# Nanobody mutations against a bacterial ferredoxin

Target, bacterial ferredoxin: MIVHYGYLDASGEYFITVDDSKCSVCEEKGCIKACPKSILVERENDYGEKVMVVKDEIRKMLKYVCSECKPSVNRLPLPCVTACPYDAITHSW

Starting nanobody, numbered sequentially: QVQLVESGGGSVQAGGSLRLSCAASGNISSIHNYGWFRQAPGKEREGVAALLLRVDLTYYADSVKGRFTVSLDNAKNTVYLQMNSLKPEDTALYYCAASNSPYGSYFRNPEKYDYWGQGTQVTVSA

Predicted structure:
């Protein structure tokens, strides 16, 4: 199951996307520790699988919260993506 | 252009310890990830441990958690695998691997690693 966390507004699309089928096999969830803003947590999805999700209160603020990892120049691969050994996480921006 | 040479393998009785070394040379400044893999006779190569340098994270296979520790000595460009409380099922040919991808390497997916050593044998007797 592919789940999108975030929003669309006049300035763009701001989604963090999780492939639950890849994420659910991961026990470590290193992405949670790797995020410098601590916006990721582990929760059970509707199928009882433990997956990474974006905190509810942050979902409408992703453009601003993730800006530290997304400089306009010399942008490196994201810490949350880098930490995921199953390639389960993508960002729309 | 990266060479990896493993050493430190050998025979040990169950409950013993060994430390494997993986000396890296060549264009090593481009390496972002190291991994240890092992292969027992008649079995598939499996991931044992991984070191993700960009995010300073380590991963371990469930079968070795609490017993094995991966580390890096930057001054010597050498990756270590400290193996404690060894069991007969740890008997295998152990390989050091490295990836120059700025993304994390998938220690469960050997095809994602760019460079490999020739391996060092570890034998654990009952």
């Amino acid at each position: 199951m592919i789940v999108h966390y975030g929003y669309l507004d006049a300035s763009g699309e701001y989604f963090i996307t999780v492939d639950d089928s890849k994420c659910s096999v991961c026990e470590e969830k290193g992405c949670i520790k790797a995020c410098p803003k601590s916006i990721l947590v582990e929760r059970e999805n509707d199928y009882g699988e433990k997956v990474m999700v974006v905190k509810d209160e942050i979902r409408k603020m992703l453009k601003y919260v993730c800006s530290e990892c997304k400089p306009s120049v010399n942008r490196l691969p994201l810490p949350c993506v880098t930490a995921c050994p199953y390639d389960a996480i993508t960002h729309s921006w | 252009q990266v060479q990896l040479v493993e050493s430190g393998g050998g025979s040990v009785q169950a409950g013993g310890s060994l430390r494997l070394s993986c000396a890296a040379s060549g264009n090593i400044s481009s390496i972002h990830n190291y991994g240890w893999f092992r292969q027992a006779p008649g079995k598939e190569r499996e991931g044992v441990a991984a070191l993700l340098l960009r995010v300073d994270l380590t991963y371990y296979a469930d079968s070795v958690k609490g017993r094995f520790t991966v580390s890096l000595d930057n001054a010597k460009n050498t990756v270590y695998l400290q193996m404690n409380s060894l069991k007969p099922e740890d008997t295998a040919l152990y390989y050091c691997a490295a990836s120059n991808s700025p993304y994390g390497s998938y220690f469960r997916n050997p095809e994602k690693y760019d460079y490999w050593g020739q391996g060092t044998q570890v034998t654990v007797s009952a």

All structures and binding effects here are computed predictions, not measurements.

## Design 1: R54Y and P102L

What do R54Y in CDR2 and P102L in CDR3 do to the starting binder?

Prediction: The calculation favors the pair, which is carried forward. Like arginine, Tyr54 touches target Leu76 and hydrogen-bonds to the Pro77 backbone, but it rests against Thr82 instead of hydrogen-bonding to it. Leu102 keeps proline's contact with target Pro77, and binder Ser105 gains a hydrogen bond to target Asp87. Neither mutation can be credited alone.

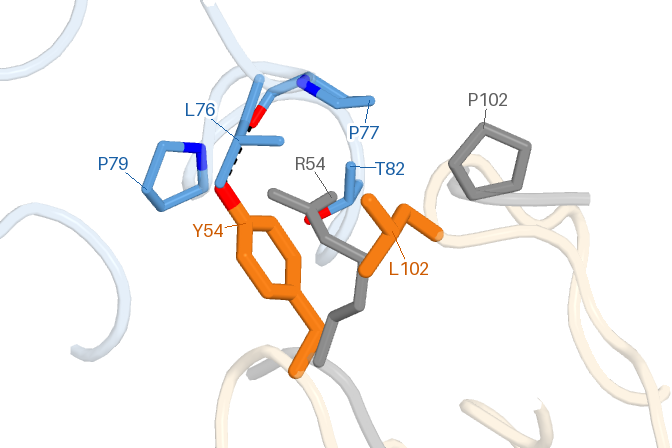
R54Y and P102L near target Leu76, Pro77 and Thr82, with old side chains gray, new ones orange and target residues blue. Dashes in these pictures mark polar contacts in a single prediction; some don't hold up in repeat predictions, and the text doesn't count them.

## Design 2: V55M

How does lengthening a hydrophobic side chain with V55M compare with the best design so far?

Prediction: Computed affinity is much lower, so Val55 stays. Valine sits against target Ala34, Pro79 and Ala83, whereas the methionine variant cannot be placed reliably. This patch may lack room for a longer side chain.

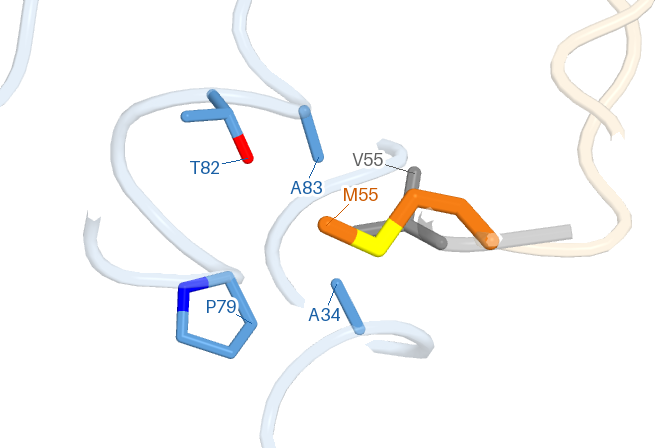
V55M beside target Ala34, Pro79 and Ala83.

## Design 3: V55Q and Y59F

What if V55Q adds an amide while Y59F removes a hydroxyl?

Prediction: The pair is strongly disfavored and dropped. Gln55 hydrogen-bonds to target Thr82 but gives up valine's contacts with Ala34 and Pro79. Phe59 loses tyrosine's hydrogen bond to the target's Ala83 backbone and its contact with Pro85. The binder shifts, and its Lys65 loses salt bridges to target Glu27 and Glu28. The new contacts apparently cannot repay these losses.

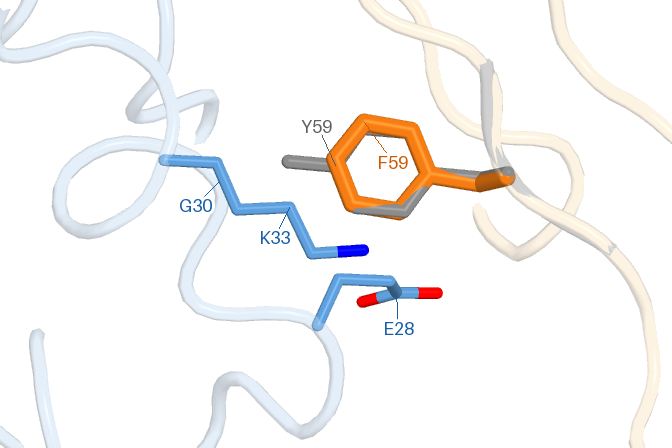
Y59F near target Glu28, Gly30 and Lys33, with the old binder overlaid on the new pose.

## Design 4: L52I and Y103R

What follows from L52I in CDR2 with Y103R in CDR3?

Prediction: Modelled affinity falls sharply, and neither is kept. Binder Leu52 only grazes target Thr82 and Ala83, while Tyr103 lies against target Pro77, Val81 and Thr82. The variant has no dependable bound structure. A charged arginine may suit this largely nonpolar surface poorly, though L52I could contribute.

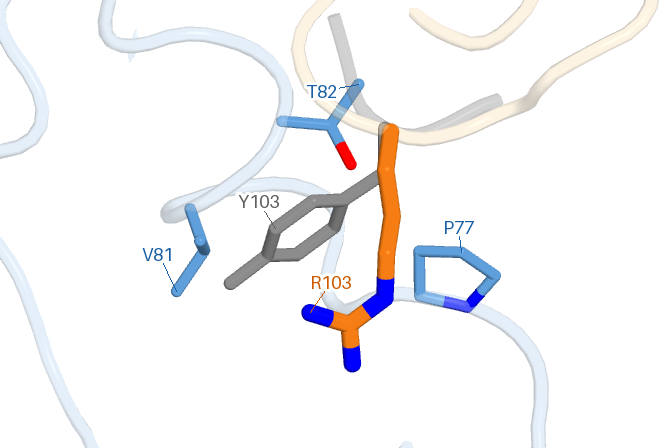
Y103R beside target Pro77, Val81 and Thr82.

## Design 5: L102Q and S105H

How does CDR3 respond to L102Q and S105H?

Prediction: The calculation strongly disfavors them, so Leu102 and Ser105 remain. The leucine touches target Pro77, and the serine hydrogen-bonds to target Asp87. Glutamine's polarity or histidine's bulk could disturb these contacts, but the variant's placement is too uncertain to tell.

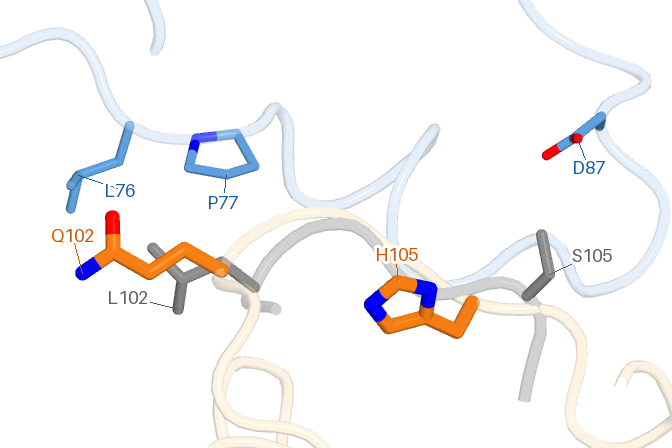
S105H and L102Q near target Leu76, Pro77 and Asp87.

## Design 6: Y54D and Y106G

What happens when Y54D and Y106G each remove a ring?

Prediction: Expected affinity is far lower, and both tyrosines stay. Binder Tyr54 engages target Leu76, Pro77 and Thr82, while binder Tyr106 has no lasting target contact. No reliable complex emerges. A short, negative aspartate probably matches this site poorly, and glycine may also loosen CDR3.

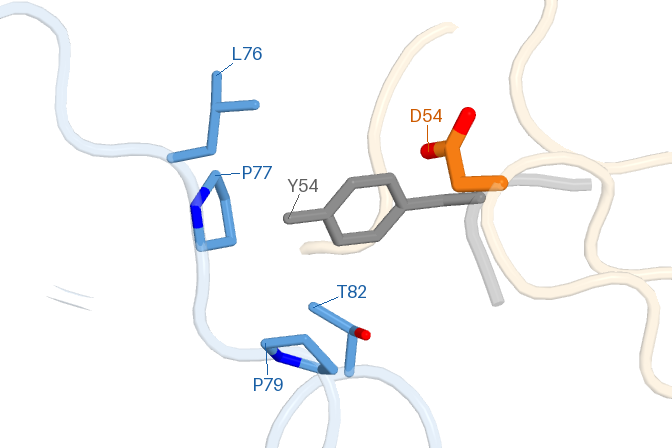
Y54D overlaid on the earlier design's pose, near target Leu76, Pro77 and Thr82.

## Design 7: L57I and Y59F

How does Y59F fare when paired with L57I?

Prediction: This combination is favored and becomes the best design so far. Ile57 keeps leucine's contact with target Gly30 but leaves Ala83. Phe59 rests against target Glu28, Ala83 and Pro85, without tyrosine's hydrogen bond. That bond therefore seems dispensable, which suggests, without proving, that V55Q drives the loss in Design 3.

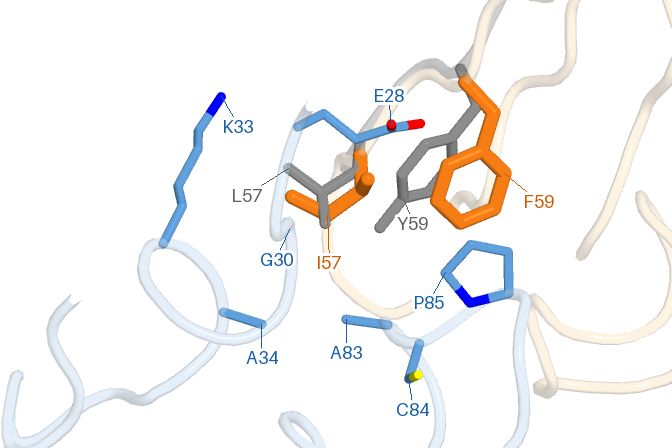
Y59F and L57I among target Glu28, Gly30, Ala83 and Pro85.

## Design 8: L102F

What does an aromatic ring do when L102F is made alone?

Prediction: Computed affinity is higher, and Phe102 is carried forward. Where leucine touches target Pro77, phenylalanine also reaches Thr82. Binder Tyr54 gains contact with target Pro79 as well. The broader ring plausibly shields more of this surface from water.

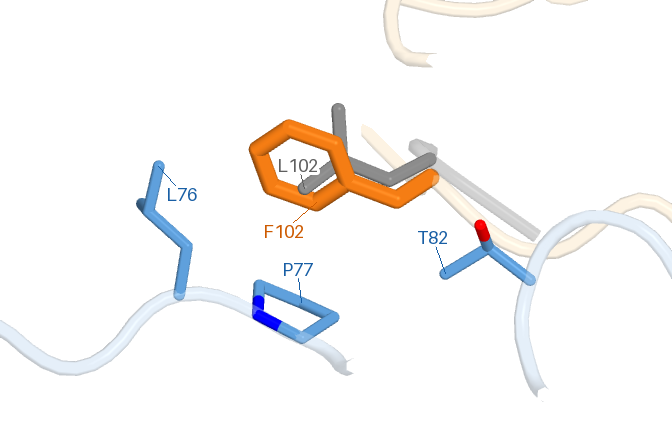
L102F beside target Leu76, Pro77 and Thr82.

## Design 9: Y54E and G104N

What comes of Y54E together with G104N?

Prediction: The pair is heavily disfavored and discarded. Tyr54 covers target Leu76, Pro77, Pro79 and Thr82, and binder Gly104 forms a backbone-to-backbone hydrogen bond with target Thr82. The variant finds no convincing position. Charged glutamate cannot replace tyrosine as a hydrogen-bond donor to the Pro77 backbone, and asparagine may crowd the loop, so either could be responsible.

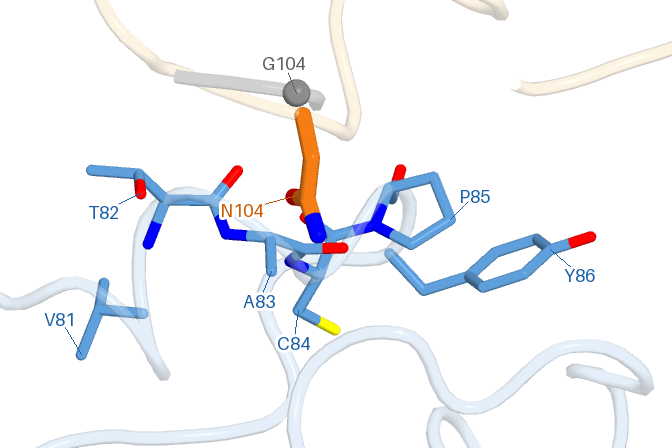
G104N overlaid on the earlier design's pose, beside target Val81 through Tyr86.

## Design 10: G104F

What if G104F alone gives this CDR3 position a side chain?

Prediction: Modelled affinity is much lower, so Gly104 stays. Phe104 preserves the backbone hydrogen bond to target Thr82 and adds contact with Pro85. Despite other gains in CDR2, binder Val55 loses target Ala83, and binder Phe102 loses target Thr82. The ring may unsettle its neighbors, or the loop may need glycine's conformational freedom.

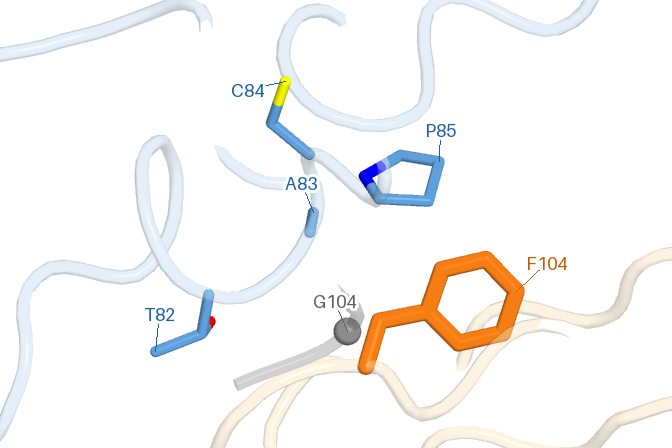
G104F near target Thr82, Ala83, Cys84 and Pro85.

## Design 11: L52V and S105A

How does trimming side chains with L52V and S105A affect the binder?

Prediction: The calculation disfavors it by a wide margin, and neither mutation is retained. Val52 loses leucine's faint contact with the target. Ser105 hydrogen-bonds to target Asp87 and, backbone to backbone, to Cys84, whereas Ala105 merely brushes target Pro85. Losing these bonds is a likely cost, although S105A is not tested alone.

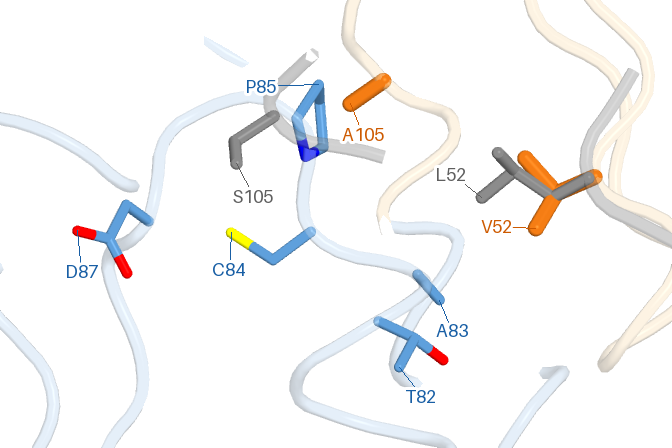
S105A and L52V near target Thr82, Cys84, Pro85 and Asp87.

## Design 12: Y103G and S105T

What results when Y103G removes a ring and S105T adds a methyl group?

Prediction: Expected affinity drops steeply, and the best design so far stands. The bound arrangement is uncertain. Glycine has no side chain to replace Tyr103 against target Pro77, Val81 and Thr82. Threonine keeps a hydroxyl, but its branch might hinder the approach to target Asp87.

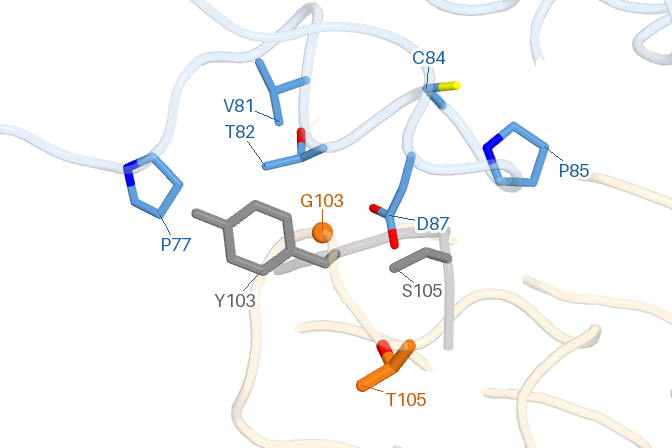
S105T and Y103G overlaid on the earlier design's pose, near target Pro77, Val81, Thr82 and Asp87.

## Design 13: V55L

Does the extra carbon of V55L matter?

Prediction: Leucine is strongly disfavored, so valine remains. Leu55 touches target Pro79 but loses Ala34 and Ala83. Some contacts form elsewhere, yet binder Lys65 loses its salt bridge to target Glu27. Together with the methionine and glutamine designs, this suggests that position 55 needs a compact side chain.

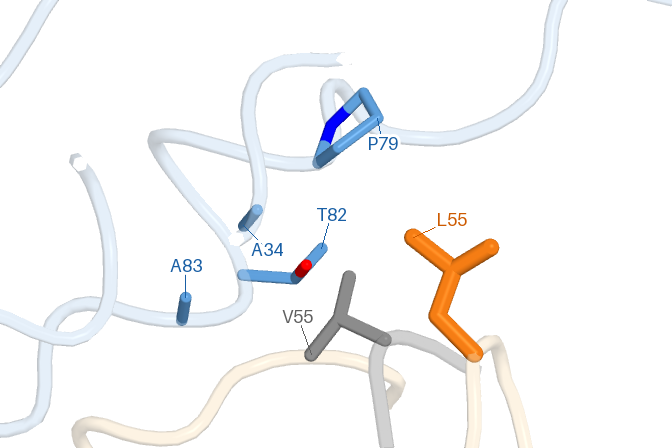
V55L beside target Ala34, Pro79 and Ala83.

## Design 14: Y54H and D56S

What do Y54H and D56S change in CDR2?

Prediction: Computed affinity is lower, and the pair is set aside. His54 touches and hydrogen-bonds to target Thr82 but lacks tyrosine's contacts with Leu76, Pro77 and Pro79. Ser56 loses aspartate's glancing contact with target Lys33. Histidine's shorter reach may matter, as may the lost negative charge.

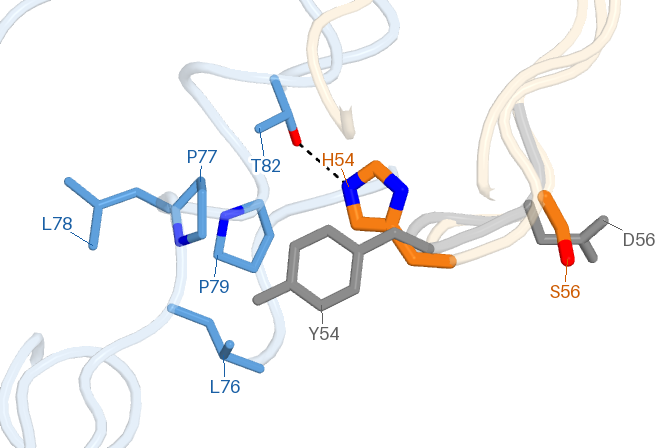
Y54H and D56S with target Leu76, Pro77, Pro79 and Thr82.

## Design 15: Y54P and Y103W

How do the different rings of Y54P and Y103W compare with the tyrosines?

Prediction: They are greatly disfavored and are not adopted. No trustworthy pose is found. Proline cannot donate Tyr54's hydrogen bond to the target's Pro77 backbone and may distort CDR2. Tryptophan could be too large for Tyr103's place against target Pro77, Val81 and Thr82.

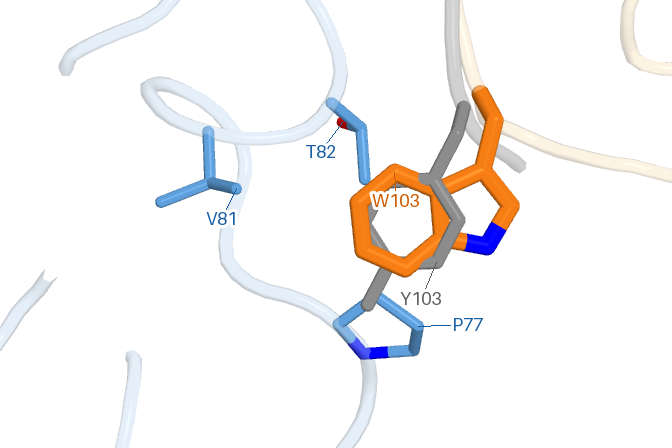
Y103W beside target Pro77, Val81 and Thr82.

## Design 16: Y54R and F102Y

What if Y54R restores the starting arginine while F102Y adds a hydroxyl?

Prediction: Modelled affinity is higher, and both are kept. Arg54 retains contact with target Leu76 and the hydrogen bond to the Pro77 backbone, while giving up Pro79 and Thr82. Tyr102 adds target Leu76 to phenylalanine's contacts with Pro77 and Thr82. Target Ala83 now meets binder Phe59 instead of Val55. The wider reach of Tyr102 may help, but the mutations' effects cannot be separated.

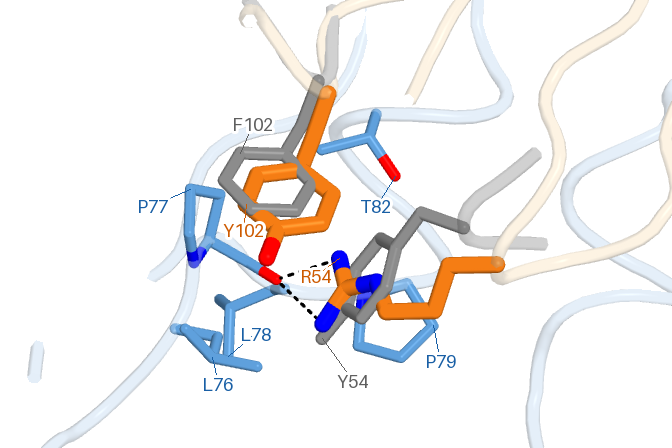
Y54R and F102Y near target Leu76, Pro77, Pro79 and Thr82.

## The final design: L57I, Y59F and P102Y

Design 16 is the best overall, with a confidently modelled interface and much higher predicted affinity than the starting nanobody.

Final sequence: QVQLVESGGGSVQAGGSLRLSCAASGNISSIHNYGWFRQAPGKEREGVAALLLRVDITFYADSVKGRFTVSLDNAKNTVYLQMNSLKPEDTALYYCAASNSYYGSYFRNPEKYDYWGQGTQVTVSA

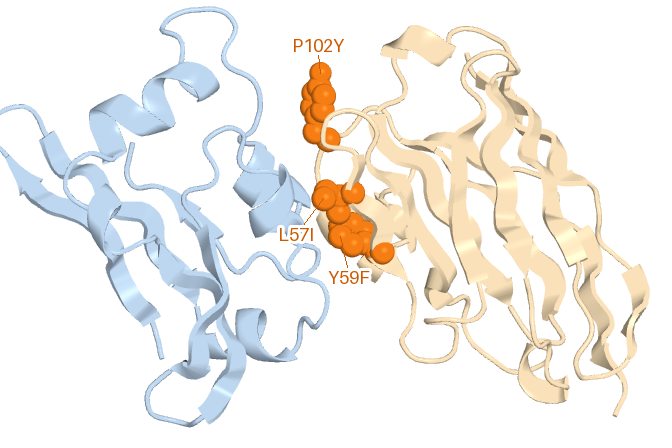
The final complex, with the target pale blue, the binder pale orange and the side chains changed by L57I, Y59F and P102Y as orange spheres.

## What this target wants from a binder

The predictions favor aromatic side chains over the target surface formed by Leu76, Pro77, Val81 and Thr82. Binder Tyr102 and Tyr103 supply them, with the clearest evidence for a ring at 102. Position 54 appears to suit a long hydrogen-bond donor, arginine or tyrosine, that reaches the target's Pro77 backbone.

Nearby, the calculation prefers small binder residues: valine at 55, glycine at 104 against the target's Thr82 backbone, and serine at 105 facing target Asp87. Hydrophobic Ile57 and Phe59 are favored as a pair, and framework Lys65 complements target Glu27 and Glu28.

The predictions argue most directly against enlarging positions 55 and 104. Evidence from paired mutations also counsels against acidic residues, histidine or proline at 54, and against replacing Tyr103 or Ser105.